# Nanobody designs against an FeoA-like domain protein

The target is a ferrous iron transporter FeoA-like domain-containing protein from Thermoprotei; the sequence shown may be one domain of it.

Target sequence: MIPLSTAQEGSLVRVVNVMSGKGLMLRLAELGITPGSIVRVVKVFGSGPILLDVKGSRIAIGRGAAMKIFVEVIGGER

Starting nanobody sequence: QVQLVESGGGLVQAGDSLRLSCAASGLISSINSGGWFRQAPGREREFVASINRRRRTYYGTDSVKGRFAISRDNAKNTMYLQMNSLKPEDTAVYYCAALVRRTVKKAKFYWGQGTQVTVSS

The two are predicted to dock like this:
């Protein structure tokens, strides 16, 4: 498992843990990003945000938040 | 019931090495993936290293890459973190964490209790 911020572009991941305070955790939950969620890493913009696909919705996550979302790579990794 | 038990922490001098161990106990079939996190006083817990079922490794920052090495022994359901060339900035509580598959099909996420590593100058 790895932080979402280190996941490769194109990878398919499962959220395993979110290491944040309640505020960020609640905002992520509203976006469908909770333990067990399956997420695709659509685009990585260098040091900028990470574009995700969560159940067909495109969601941009900042690097700071992505460092606190821990995932298991389940596909699409080179 | 599954427990992750860390060992190998302690007080060392700058430049020393330590090997941390994290053993999974209980009725388990395998560790799917796992790793190490650390938390220094007044700081957020940060990712150090992880290893997956195929032994692919990941490291949190360039400062630990090359000094730390993660490995696993599947027969013992144990993960190791070899920490070389230790620096005072490596002082932290080190936590292991793992996705452990029990004899059932679904893996679950577990944290260890943590082990203190203190590096004096």
């Amino acid at each position: 498992m790895i932080p979402l911020s280190t996941a490769q572009e194109g990878s398919l991941v499962r959220v395993v843990n979110v290491m944040s305070g309640k505020g960020l955790m609640l905002r992520l939950a509203e976006l469908g990003i909770t333990p067990g969620s399956i997420v695709r890493v659509v685009k990585v913009f260098g040091s900028g945000p990470i574009l995700l696909d969560v159940k067909g919705s495109r969601i941009a996550i900042g690097r700071g938040a992505a460092m606190k979302i821990f995932v298991e790579v389940i596909g699409g990794e080179r | 019931q599954v427990q992750l038990v860390e060992s190998g922490g302690g007080l060392v001098q700058a430049g020393d090495s330590l090997r941390l161990s994290c053993a999974a106990s209980g009725l388990i079939s395998s560790i799917n993936s796992g790793g190490w996190f650390r938390q220094a006083p007044g700081r957020e817990r940060e990712f150090v290293a992880s290893i997956n079922r195929r032994r692919r490794t990941y490291y949190g920052t360039d400062s630990v890459k090359g000094r730390f090495a993660i490995s696993r022994d599947n027969a013992k359901n144990t993960m190791y973190l070899q920490m070389n060339s230790l620096k005072p900035e490596d002082t932290a509580v080190y936590y292991c964490a793992a996705l452990v598959r029990r004899t059932v099909k679904k893996a679950k996420f577990y944290w260890g209790q943590g082990t203190q590593v203190t590096v004096s100058s």

Every structure and every outcome described here is computed; none of the binding has been measured in the laboratory.

## CDR2 beside M1 and E77

The first candidate carries two CDR2 substitutions, S50→F and R56→Y. It ranks far worse than the starting design, which serves as the first parent and stays in place. In that parent, S50 hydrogen-bonds to the backbone of the target's M1, while R56 lies against target E77, forms a salt bridge with it and hydrogen-bonds to the backbone of target R78. The variant has no reliable modelled placement, so its new contacts cannot be read. A likely factor is that tyrosine has no positive charge to offer E77, and phenylalanine cannot replace serine's hydrogen bond.

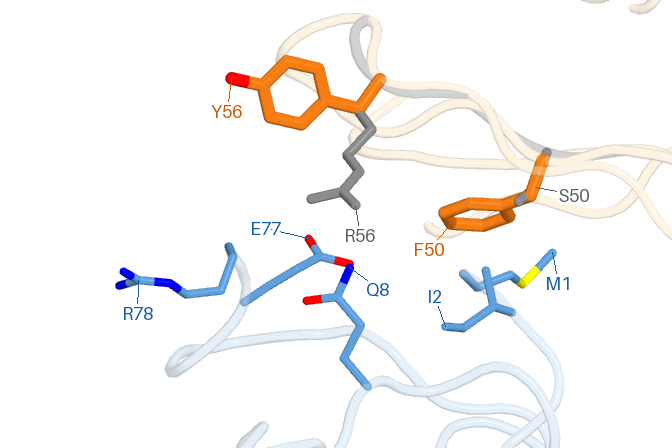
Close-up of S50→F and R56→Y laid onto the earlier design's pose, with the old side chains gray, the new ones orange and target residues including M1, E77 and R78 blue. In every panel, a dashed line is a polar contact in that particular model; the description keeps to bonds found in a majority of the models.

## CDR1 and CDR3 around M1, V16 and E72

The next candidate combines N32→Y in CDR1 with F109→L in CDR3. Predicted binding is essentially unchanged, and the parent is kept. Residue 32 makes only slight contact with target E72 before and after. At 109, phenylalanine sits against target M1, V16 and N17; leucine keeps M1 and N17 but gives up V16. Framework residue R45 also loses its contact with target M19. Perhaps leucine, still hydrophobic, preserves enough of the original contact.

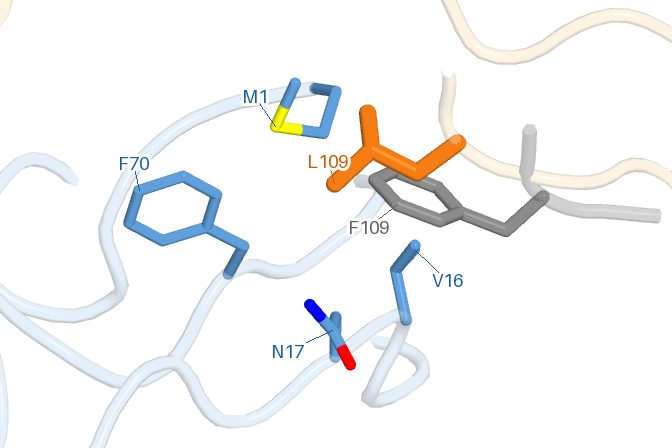
Close-up of F109→L, with target residues M1, V16, N17 and F70.

Another pair joins G34→M in CDR1 to F109→I in CDR3. This candidate scores above the parent and replaces it, so both substitutions carry forward. M34 has no lasting contact with the target. I109 holds M1 and V16 but leaves N17, and R45 again loses M19. Elsewhere, binder Y58 gains target V73, L99 gains M1, and R101 forms a salt bridge with target E72. That new charge pairing may contribute to the gain, but the two substitutions are not separated.

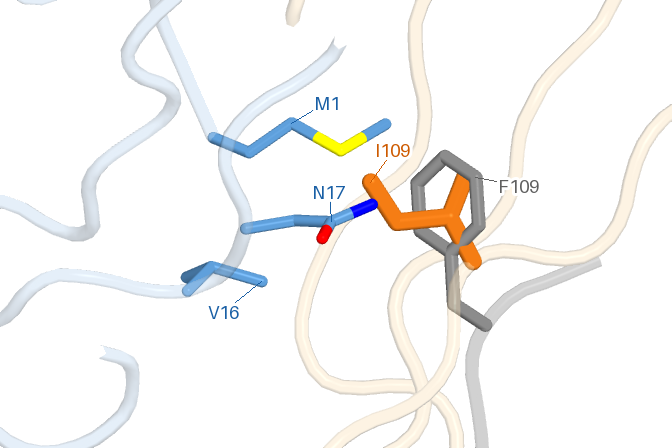
Close-up of F109→I with the old binder laid onto the new pose, showing target residues M1, V16 and N17.

Next come S33→R in CDR1 and A107→L in CDR3. The candidate is expected to reduce affinity by a large margin, and the parent stands. S33 normally hydrogen-bonds to the backbone of target M1, while A107 only brushes target V16. The altered nanobody is not placed with any confidence. Arginine is much larger than serine and charged, so it may not fit the same spot, though A107→L could also matter.

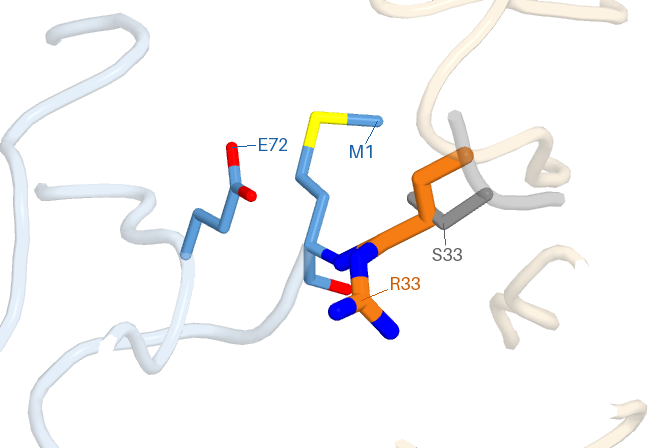
Close-up of S33→R, with target residues M1 and E72.

## CDR2 and CDR3 from E77 to V16

R56→L and Y58→L change two CDR2 neighbors together. The pair ranks far worse than the parent. Before the change, R56 contacts target E77 and forms a salt bridge with it, while Y58 covers target I2, V73 and E77 and hydrogen-bonds to E77. No dependable pose emerges for the variant. The probable difficulty is polarity: leucine supplies neither the charge nor the hydrogen bond that E77 receives in the parent.

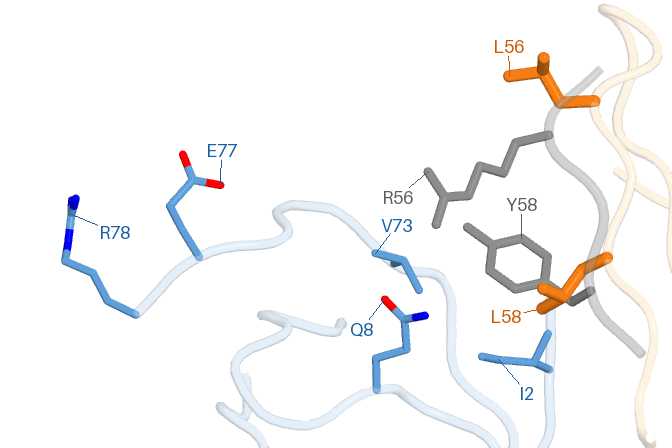
Close-up of Y58→L and R56→L, with target residues including I2, V73, E77 and R78.

The following candidate has N32→Y in CDR1 plus A97→G and I109→P in CDR3. Its score falls far below the parent's. I109 had been resting on target M1 and V16; N32 and A97 touched E72 and M1 only lightly. The model gives no trustworthy arrangement for the new version. Proline restricts the backbone and glycine loosens it, so a disturbed CDR3 is one possible explanation, with no single substitution isolated.

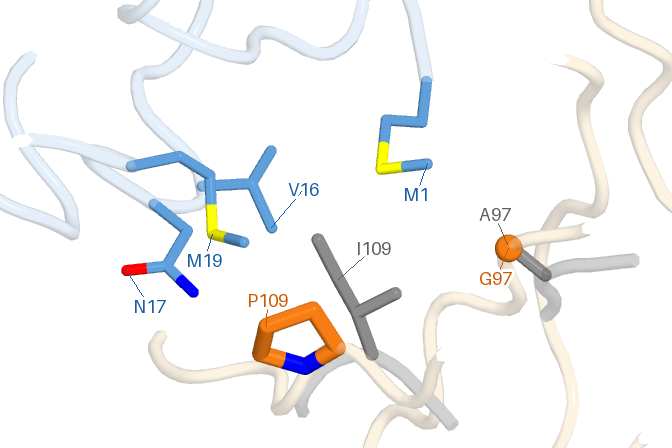
Close-up of I109→P and A97→G, with target residues M1, V16, N17 and M19.

R56→E and Y59→R in CDR2 are tested with A98→V in CDR3. Predicted binding is strongly reduced. E56 loses R56's contact and salt bridge with target E77, and nearby Y58 loses its contact and hydrogen bond with E77 too. R59 no longer has even the slight T6 contact of Y59, while V98 still grazes M1. I109 shifts from target M1 to F70, which W111 also reaches. Repulsion between E56 and E77, both negative, probably contributes.

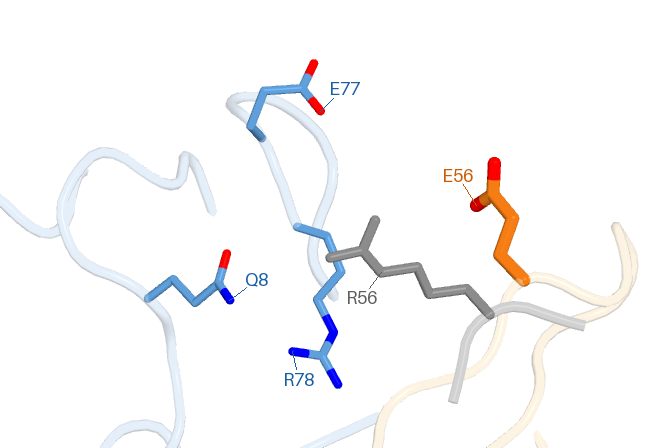
Close-up of R56→E, with target residues Q8, E77 and R78.

R56→W and Y58→H, again in CDR2, are joined by V104→I in CDR3. This version ranks far below the parent, which remains unchanged. The parent's R56 and Y58 both engage target E77, and Y58 also covers I2 and V73; V104 is only lightly in contact with R14. The substituted complex cannot be modelled with confidence. Tryptophan is large and aromatic but has no positive charge for E77, a plausible part of the loss.

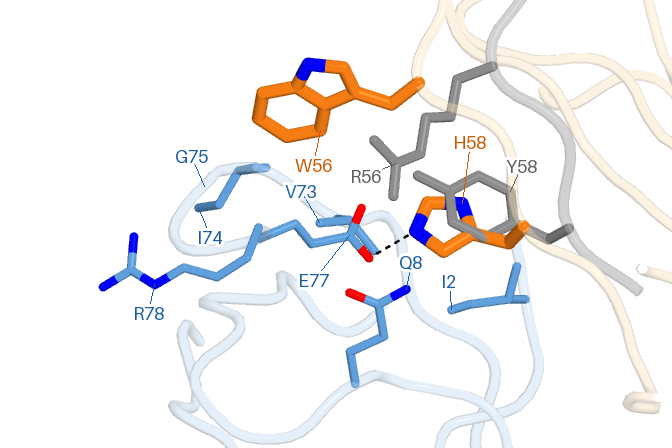
Close-up of Y58→H and R56→W, with target residues including I2, V73, E77 and R78.

## CDR1 and CDR3 at E72 and R14

N32→S in CDR1 accompanies V104→A in CDR3. The candidate ranks better than the parent and takes its place, keeping both substitutions. S32 now hydrogen-bonds to target E72, where N32 made only slight contact. A104 hydrogen-bonds through its own backbone to target R14, which V104 merely grazed. These two added polar contacts may account for the improvement, but their shares are unknown.

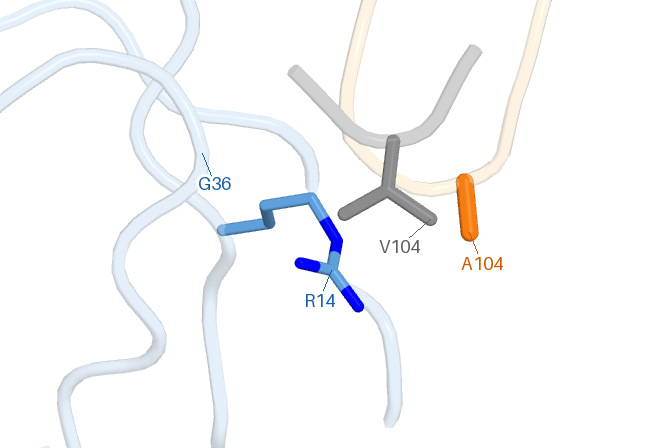
Close-up of V104→A, with target residues R14 and G36.

## CDR1 and CDR2 over M1

Three substitutions come next: S33→I in CDR1, with S50→K and Y58→N in CDR2. Together they are expected to reduce affinity greatly. S33 and S50 each hydrogen-bond to the backbone of target M1, and Y58 spans I2, V73 and E77. No credible bound arrangement is predicted after the change. Isoleucine's side chain cannot make S33's hydrogen bond, and lysine is far bulkier than serine, so the M1 contacts are probably compromised.

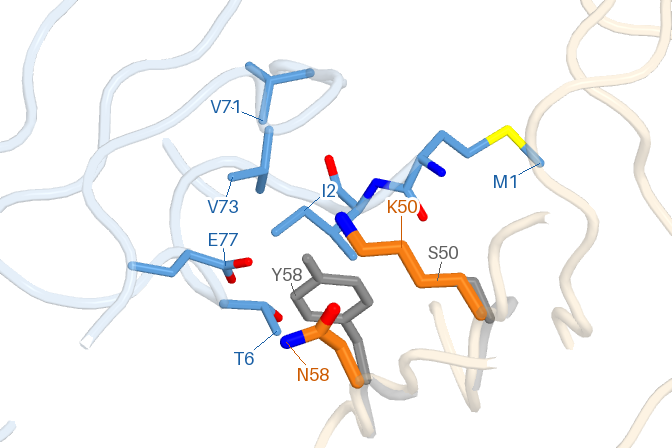
Close-up of Y58→N and S50→K laid onto the earlier design's pose, with target residues including M1, I2, V73 and E77.

## Loop positions 28, 55 and 102

I28→T in CDR1, R55→G in CDR2 and R102→Y in CDR3 form another candidate. It scores above the parent and becomes the new one, with all three substitutions retained. None of these positions has a lasting target contact before or after. The contacts therefore do not explain the gain, nor do they show which substitution matters.

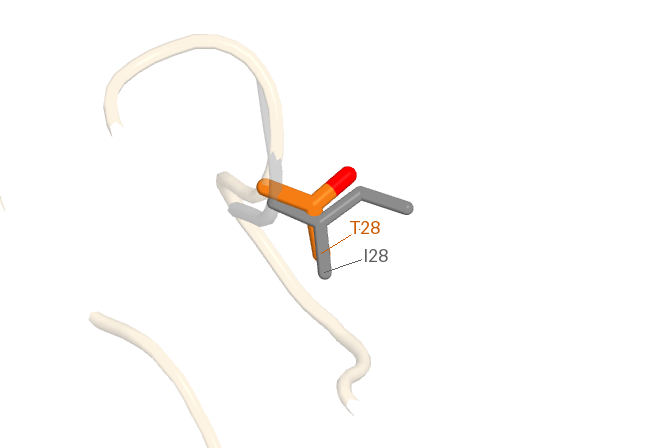
Close-up of I28→T, where no target residue is close enough to be drawn.

## CDR2 between M1 and E77

S50→T and Y58→N alter CDR2 at two contact positions. The candidate ranks far worse, and the parent holds. S50's hydrogen bond to the M1 backbone and Y58's contacts with target I2, V73 and E77 have no confidently modelled counterparts. Threonine keeps a hydroxyl but adds bulk, whereas asparagine loses the aromatic ring; the smaller, non-aromatic residue at 58 may well be costly.

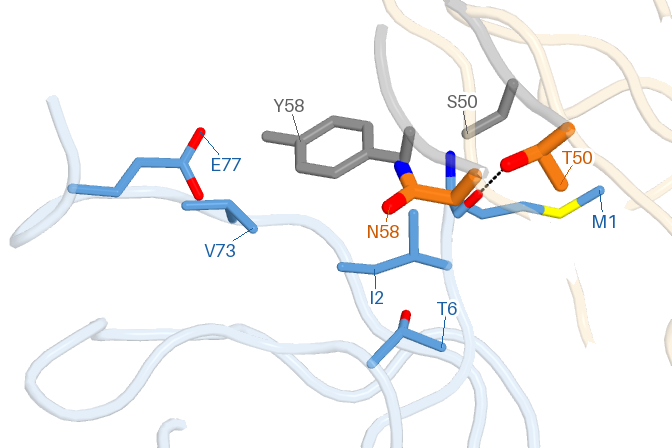
Close-up of Y58→N and S50→T, with target residues M1, I2, T6, V73 and E77.

## CDR1 and CDR3 from M1 to G36

S32→G in CDR1 joins L99→M and I109→L in CDR3. Predicted binding is reduced relative to the parent. G32 loses the hydrogen bond from S32 to target E72. M99 retains V16 and E72 but not M1, while L109 keeps M1 and V16 and adds N17. Glycine has no side chain to replace serine's polar contact, a likely contributor that the other two substitutions leave unproven.

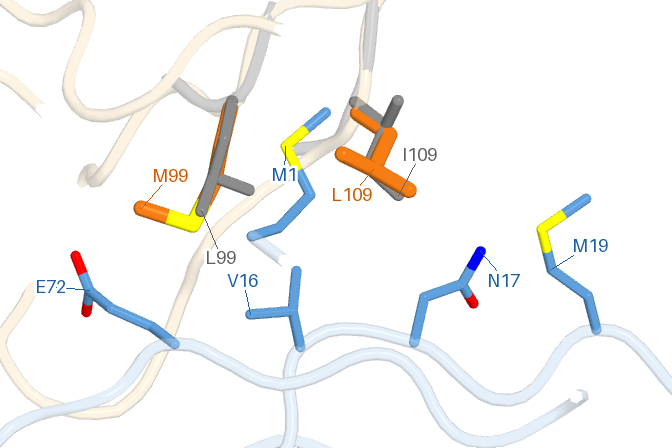
Close-up of L99→M and I109→L, with target residues M1, V16, N17, M19 and E72.

Y59→S in CDR2 is combined with R101→V and K105→Y in CDR3. The result scores far below the parent. R101 forms a salt bridge with target E72 despite sitting near the like-charged R14; V101 only grazes E72. S59 still touches T6 lightly, and residue 105 trades slight contact with R14 for P35 while staying near G36. I109 gains N17, but S32 and L99 lose E72, and A104 loses R14. Removing R101's charge plausibly weakens the E72 side.

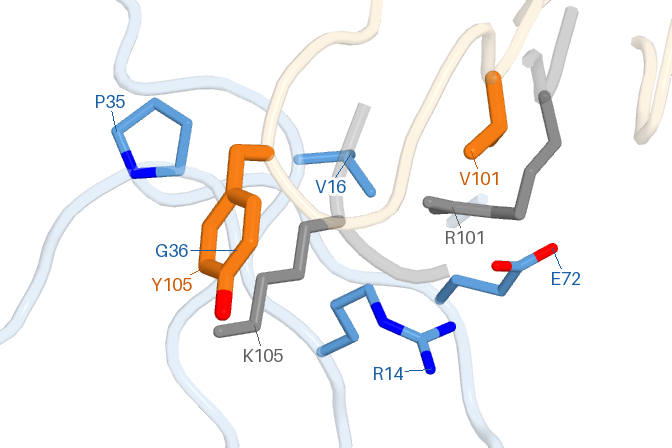
Close-up of R101→V and K105→Y, with target residues R14, V16, P35, G36 and E72.

S32→D in CDR1 and L99→E in CDR3 are paired next. The candidate ranks far worse than the parent. S32 had hydrogen-bonded to target E72, and L99 had rested against M1, V16 and E72. Neither new residue can be located reliably at the interface. Both substitutions bring negative charge toward the negative E72, so repulsion is a reasonable inference.

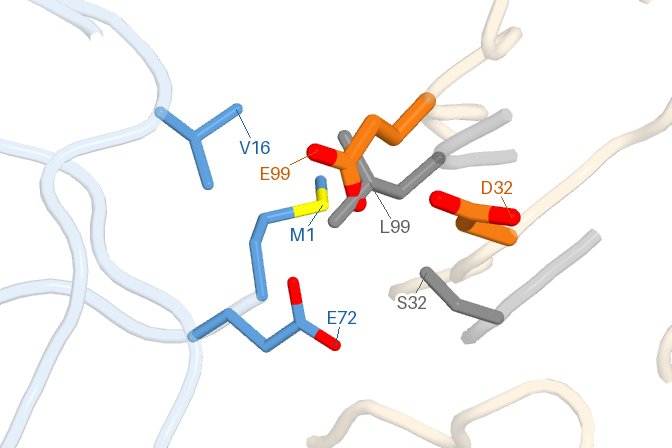
Close-up of L99→E and S32→D, with target residues M1, V16 and E72.

## CDR2 and CDR3 at M1 and G36

S50→A in CDR2 appears with K105→F in CDR3. This candidate scores below the parent. A50 retains slight contact with target M1 and I2 but loses serine's hydrogen bond to the M1 backbone. F105 settles against G36, which K105 only brushed. L99 leaves M1, and W111 moves from M19 to M1. The lost hydrogen bond may outweigh the added aromatic contact.

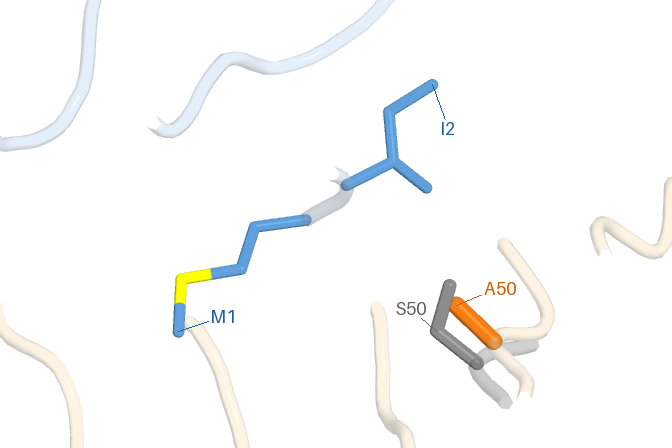
Close-up of S50→A, with target residues M1 and I2.

## All three CDRs from M1 to E77

S33→I in CDR1, R56→F in CDR2 and I109→R in CDR3 touch all three loops. Their combination is expected to reduce affinity severely. The parent's S33 bonds to the M1 backbone, R56 pairs with E77 and bonds to the R78 backbone, and I109 covers M1 and V16. The prediction yields no secure binding mode. Putting a charged arginine where isoleucine made hydrophobic contacts is one probable problem among three.

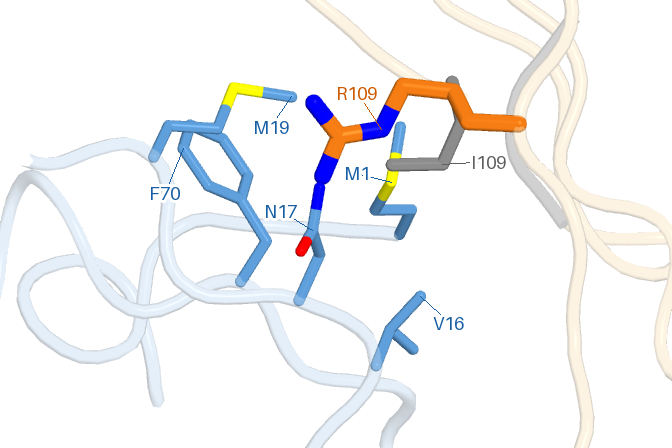
Close-up of I109→R laid onto the earlier design's pose, with target residues M1, V16, N17, M19 and F70.

## CDR1 and CDR2 at E72 and T6

S32→D in CDR1 and Y59→F in CDR2 make up the last candidate. It ranks far worse, so the parent is retained. D32 replaces a hydrogen bond to target E72 with a nearby like charge, while F59 still only skims T6. F47 gains T6 and W111 gains F70, but L99 loses E72 and A104 loses its backbone bond to R14. Repulsion between D32 and E72 likely contributes.

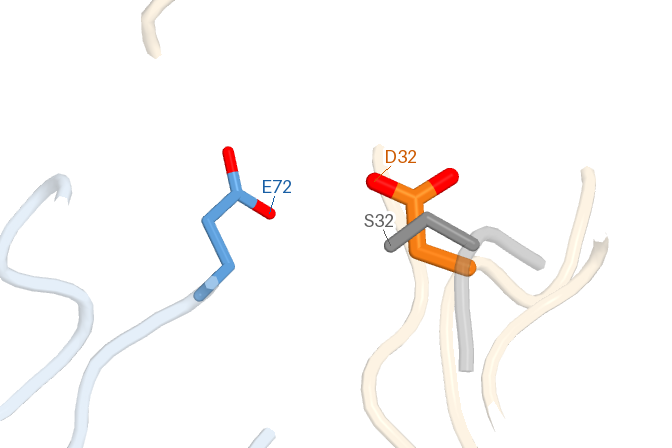
Close-up of S32→D, with target residue E72.

## The final complex

The overall best is the parent with G34→M, F109→I, N32→S, V104→A, I28→T, R55→G and R102→Y. It ranks far better than the starting design, with a confidently modelled interface.

Final nanobody sequence: QVQLVESGGGLVQAGDSLRLSCAASGLTSSISSMGWFRQAPGREREFVASINRRGRTYYGTDSVKGRFAISRDNAKNTMYLQMNSLKPEDTAVYYCAALVRYTAKKAKIYWGQGTQVTVSS

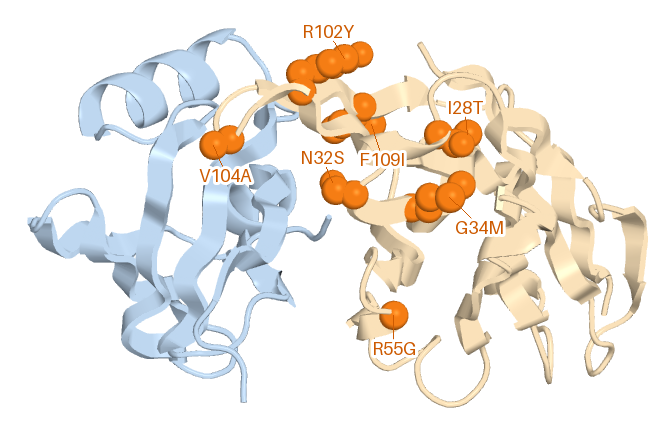
The whole final complex, with the target pale blue, the binder pale orange and side chains that differ from the start shown as orange spheres.

## What this target wants from a binder

The predictions favor small, hydrogen-bonding serines at binder positions 33 and 50, beside target M1. Every replacement tried there ranks lower, though always alongside other substitutions. They also favor a positive R56 facing E77: aromatic, leucine and glutamate replacements all accompany large losses. Y58 belongs to the same patch, and no tested substitute preserves the ranking, but its own contribution is never isolated.

In CDR3, a hydrophobic residue at 109 suits M1 and V16. Isoleucine appears in the best design; leucine is tolerated in one background, while proline and arginine accompany large losses. Leucine at 99 and arginine at 101 are also worth keeping, with the same caution about combined substitutions. Near E72, S32 is favored over glycine or aspartate, and A104 can offer its backbone to R14.

The clearest thing to avoid is added negative charge facing E72 or E77. Positions 28, 55 and 102 can change without direct target contact, but the contacts give no rule for choosing their residues.